The target was the bacterial protein Aec32.

Target sequence: MANPVYLTLNGELQGLISSGCSSMPSIGNKAQIAHQDQIMVTSLSHGLSRAQNVNHQELTITKPVDKSSPLLGKAISENECLTCDFVFYRTNRFGINEPYYKLKLANARLSNIGLTVPHTINDSPGQAEESVSFTYESINWEHSVAGTSAYSLWSERIF

Starting minibinder sequence: GAFAELNLYRDKEDGKLRARIRGFYNEEDPDDRSDYDLVKEIIKPVYSFKELLETVDEFYEFAEEIFEEYN

Every structure and binding change described here was predicted by computation, and none was measured.

## Round 1

We begin with two binder substitutions, F to D at position 49 and F to I at position 59. Predicted binding was weaker. Both phenylalanines sat in the binder's first helix, F49 against target G73 and K74, and F59 against target L115 and V117. The variant could not be placed reliably, so lost aromatic packing was only a plausible cause. The starting design remained the reference, the best so far and the basis for the next round.

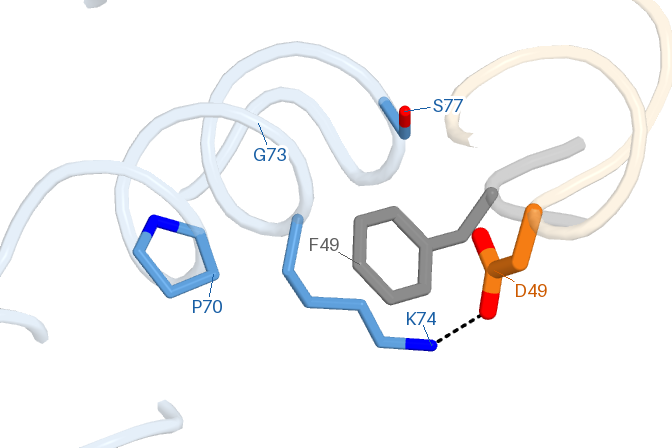
F to D at binder position 49, with the old side chain gray, the new one orange, and target P70, G73, K74 and S77 blue. In every panel, a dashed line is a polar contact in that particular model; only those that persist from model to model count as bonds in the text.

## Round 2

Next came A to S at position 2 and Y to L at position 60. Computed binding hardly moved, and neither was kept. Binder residue 2 still hydrogen-bonded to target H119 backbone to backbone, a bond that needs no particular side chain. Binder L60 gave up the tyrosine's contact with target V117, apparently at little cost.

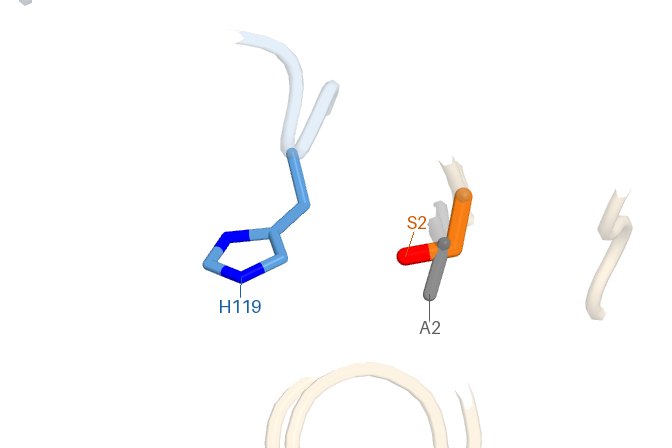
A to S at position 2, beside target H119.

## Round 3

With A to R at position 4 and N to L at position 7, the modelled interaction got much weaker. In the binder's first strand, A4 had paired with the backbone of target V117, and N7 had hydrogen-bonded to target N112. No dependable pose emerged. Arginine may have crowded the pairing, or leucine's inability to form side-chain hydrogen bonds may have mattered.

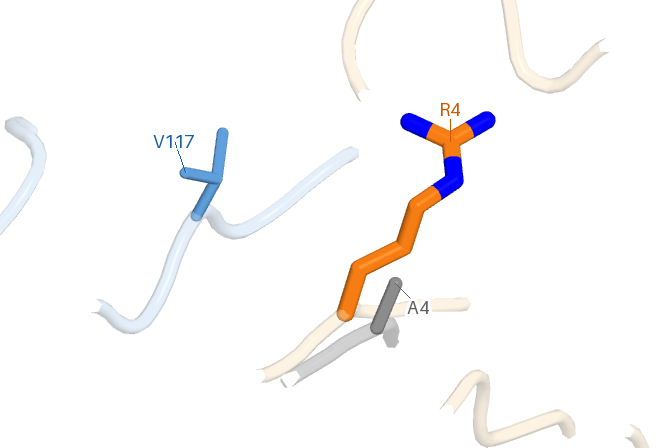
A to R at position 4, beside target V117.

## Round 4

The pair R to W at position 33 and F to L at position 59 was predicted to impair binding. The binder's loop residue R33 had rested on target T116, and its F59 on target L115 and V117. Leucine might cover that hydrophobic patch less well, but the new arrangement was uncertain and either substitution could have been responsible.

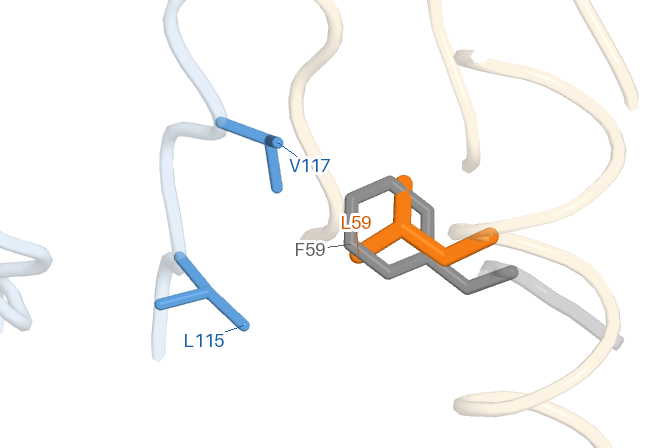
F to L at position 59, with target L115 and V117.

## Round 5

This round combined L to I at position 8 with K to H at position 12. Computed binding went up, and the variant became the reference. Binder I8 kept the backbone bond to target I113 and added hydrophobic contact with target I76. Binder residue 12, in a loop, only grazed target E58 before and after, while binder R33 left target T116. The added packing may have helped, though the two substitutions were not separated.

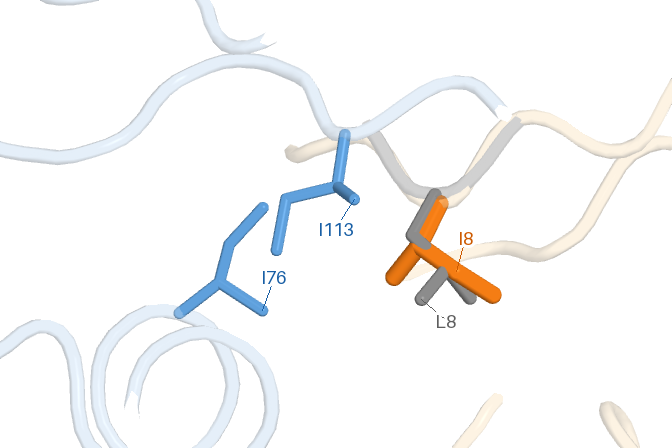
L to I at position 8, with target I76 and I113.

## Round 6

After R to T at position 10 and Y to W at position 60, predicted binding was about the same, so the reference stood. Binder R10 had hydrogen-bonded to the backbones of target I76 and S77 and leaned on target N79. Threonine retained only the backbone pairing with target S111. Binder W60 covered target L115 and V117, as tyrosine had. Either both changes mattered little or they offset each other.

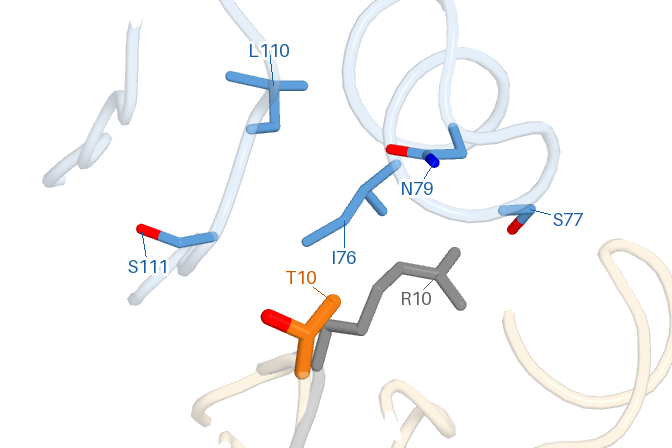
R to T at position 10, with target I76, S77, N79 and S111.

## Round 7

Y to Q at position 9, together with R to H at position 10, was predicted to be harmful. Binder Q9 stayed against target N112 and gained a hydrogen bond to it. Binder H10 still met target N79 and S111 but lost the bonds to target I76 and S77. Threonine had lost those too, so the contacts did not fully explain the decline.

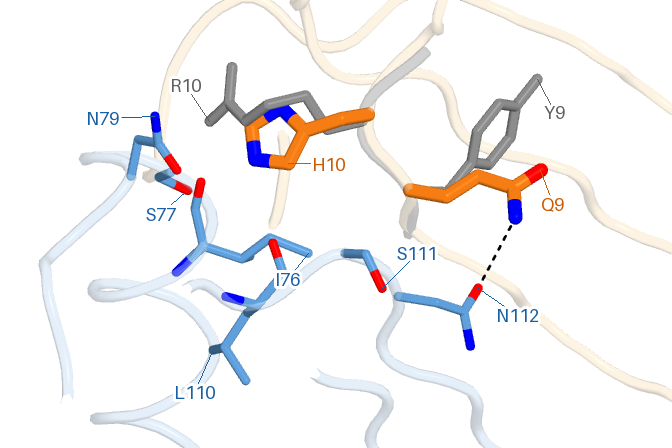
Y to Q at position 9 and R to H at position 10, with target I76, S77, N79, S111 and N112.

## Round 8

The substitutions here were I to F at position 8 and D to N at position 32. The modelled interaction got stronger, and both entered the reference. Binder F8 preserved the backbone bond to target I113 but lacked isoleucine's contact with target I76. Binder residue 32 made no lasting target contact in either form, although its loop neighbour R33 returned to target T116. These contacts offered no clear reason for the gain.

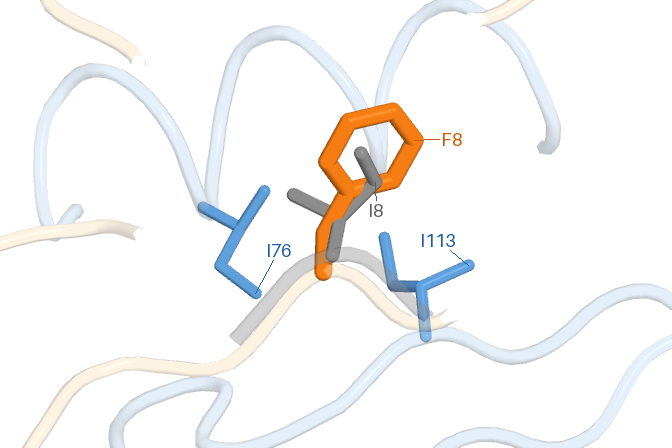
I to F at position 8, with target I76 and I113.

## Round 9

Then came S to H at position 48 and F to S at position 49. Computed binding went down sharply. Binder residue 48 lost only a faint touch on target S77. Binder residue 49 lost its packing against target G73 and K74 and merely brushed S77. Glycine leaves room on a helix surface that a ring can fill, and serine was probably too small to do so.

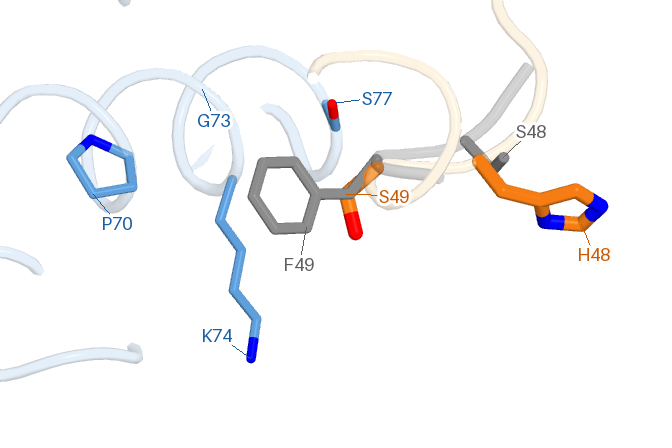
S to H at position 48 and F to S at position 49, with target P70, G73, K74 and S77.

## Round 10

With F to Y at position 8 and L to N at position 52, predicted binding was far weaker. Binder F8 had paired with target I113, and binder L52 had lain against target G73. The variant had no trustworthy pose. Both substitutions added polar groups, which may have been costly to bury.

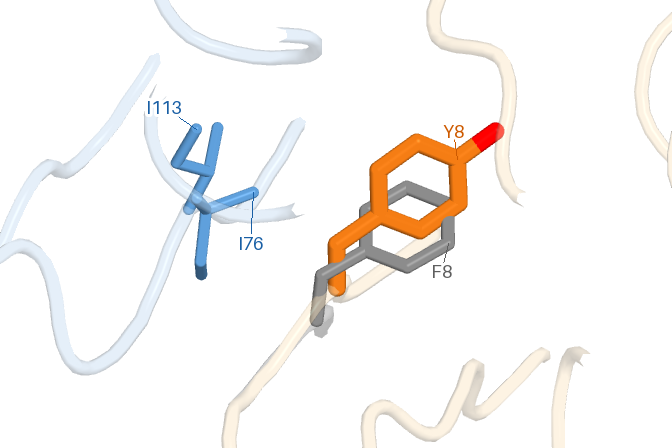
F to Y at position 8, with target I76 and I113.

## Round 11

A single substitution, R to Y at position 10, was predicted to improve binding and joined the reference. Binder Y10 kept a hydrogen bond to the backbone of target I76 and also packed against that residue. Arginine's contacts with target S77, N79 and S111 disappeared, as did the one between binder F67 and target P118. A ring offering both hydrophobic surface and a hydroxyl apparently outweighed those losses.

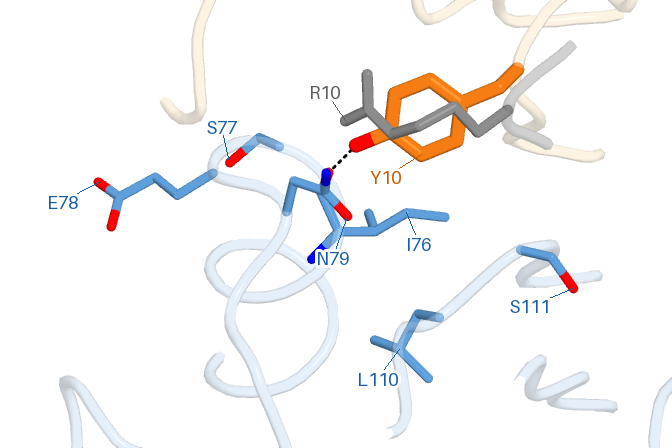
R to Y at position 10, with target I76, S77, N79 and S111.

## Round 12

Under Y to S at position 10 and V to L at position 56, the modelled interaction got weaker. Binder S10 recovered the backbone bond to target S111 but lost both interactions with target I76, a likely source of the decline. Binder residue 56 only skimmed target L115 either way. Elsewhere, binder L6 stopped packing against target L115, and binder N71 lost its hydrogen bond to target H119.

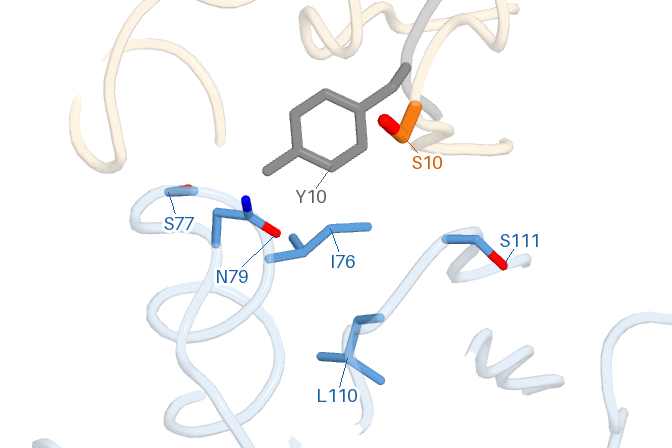
Y to S at position 10, with target I76, S77, N79 and S111.

## Round 13

L to P at position 6 was predicted to be very harmful. Binder L6 had held target L115 through both a backbone hydrogen bond and side-chain packing. The variant's placement was unresolved, but proline lacks a backbone NH and fits strands poorly, so it probably disrupted the pairing.

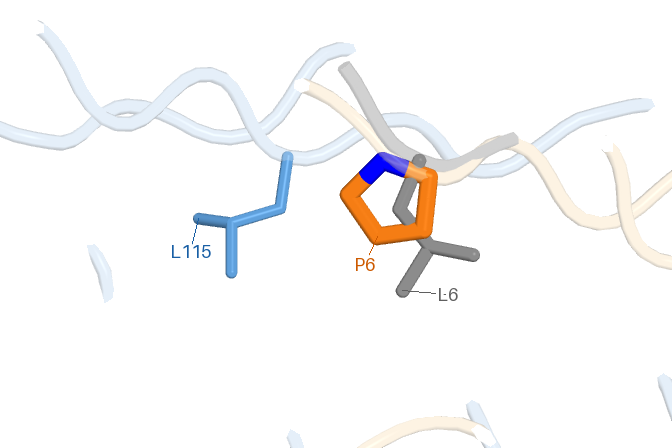
L to P at position 6, beside target L115.

## Round 14

A to Y at position 2 left computed binding essentially unchanged and was not carried forward. Binder Y2 kept the backbone bond to target H119 and added packing there, while binder F59 reached target T116. However, binder L17 lost target S77, and binder N71 lost its bond to target H119. The gains and losses may have cancelled.

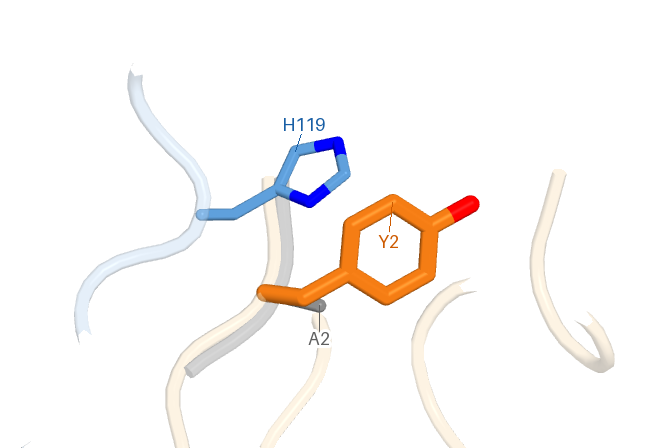
A to Y at position 2, beside target H119.

## Round 15

Following F to V at position 8, predicted binding was much weaker. Binder V8 kept the backbone bond to target I113 and touched target I76, as isoleucine had, while binder N71 lost its bond to target H119. Touching I76 was therefore not enough. Phenylalanine's bulk may have supported the surrounding structure, though the contacts did not establish that.

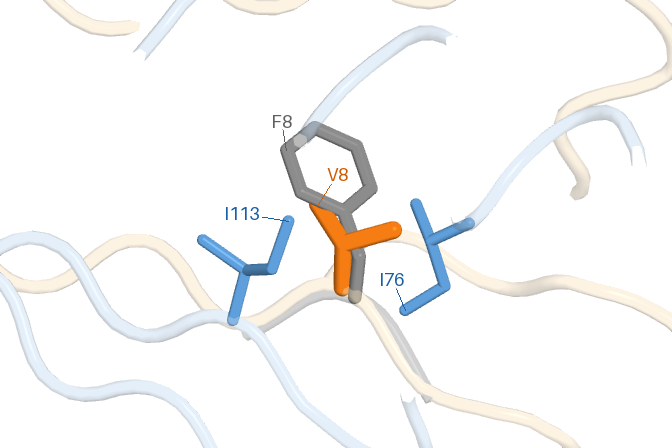
F to V at position 8, with target I76 and I113.

## Round 16

F to E at position 49 sent computed binding down steeply. Binder E49 still lay against target K74 but no longer covered target G73. Binder L17 also lost target S77, and binder N71 its bond to target H119. An opposite charge near the lysine seemed a poor replacement for aromatic packing.

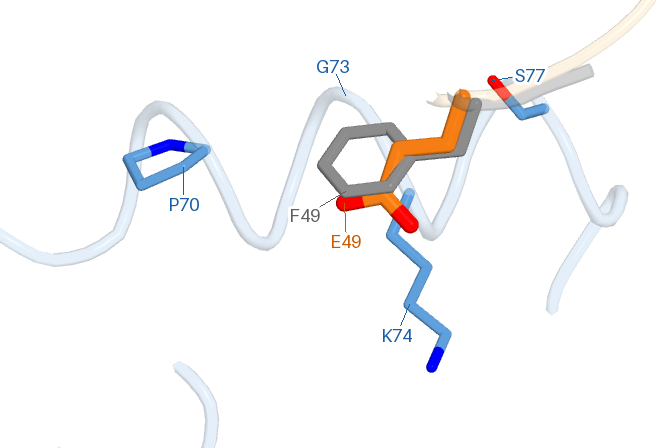
F to E at position 49, with target P70, G73, K74 and S77.

## The overall best design

The best design was the reference from round 11: GAFAELNFYYDHEDGKLRARIRGFYNEEDPDNRSDYDLVKEIIKPVYSFKELLETVDEFYEFAEEIFEEYN

It differed from the start by L to F at position 8, R to Y at position 10, K to H at position 12 and D to N at position 32. Its predicted binding was far stronger, and its interface was modelled with confidence.

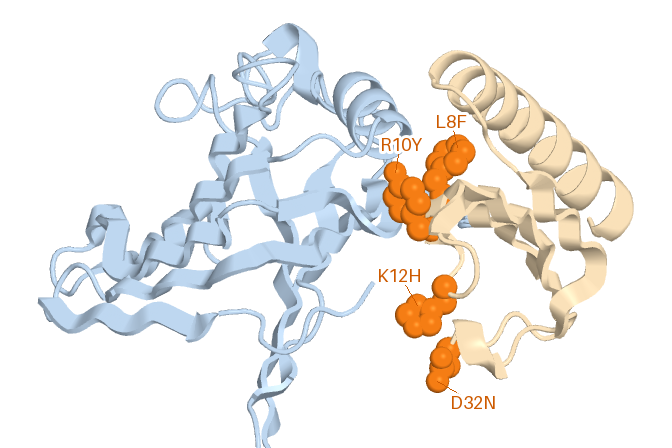
The final complex, with the target pale blue, the binder pale orange, and side chains that differ from the start as orange spheres.

So what did Aec32 want from a binder? The predictions favored a strand running along the target's own, with binder positions 2, 4, 6 and 8 making backbone bonds to target H119, V117, L115 and I113. Binder N7 added a hydrogen bond to target N112, and binder F59, Y60, A63 and F67 gathered around target V117.

The best-supported side chains were phenylalanine at binder position 8, tyrosine at 10 to pack and hydrogen-bond at target I76, and phenylalanine at 49 over target G73 and K74. Binder L17 and L52 extended the hydrophobic cover of that target helix. Positions 2 and 60 appeared tolerant, while the contributions of binder H12 and N32 were never isolated.

The predictions argued against proline at binder position 6, a small side chain at 8, and small polar or acidic residues at 49. On the less certain evidence of paired substitutions, they also favored keeping position 4 small, 7 polar, 52 hydrophobic and 59 aromatic.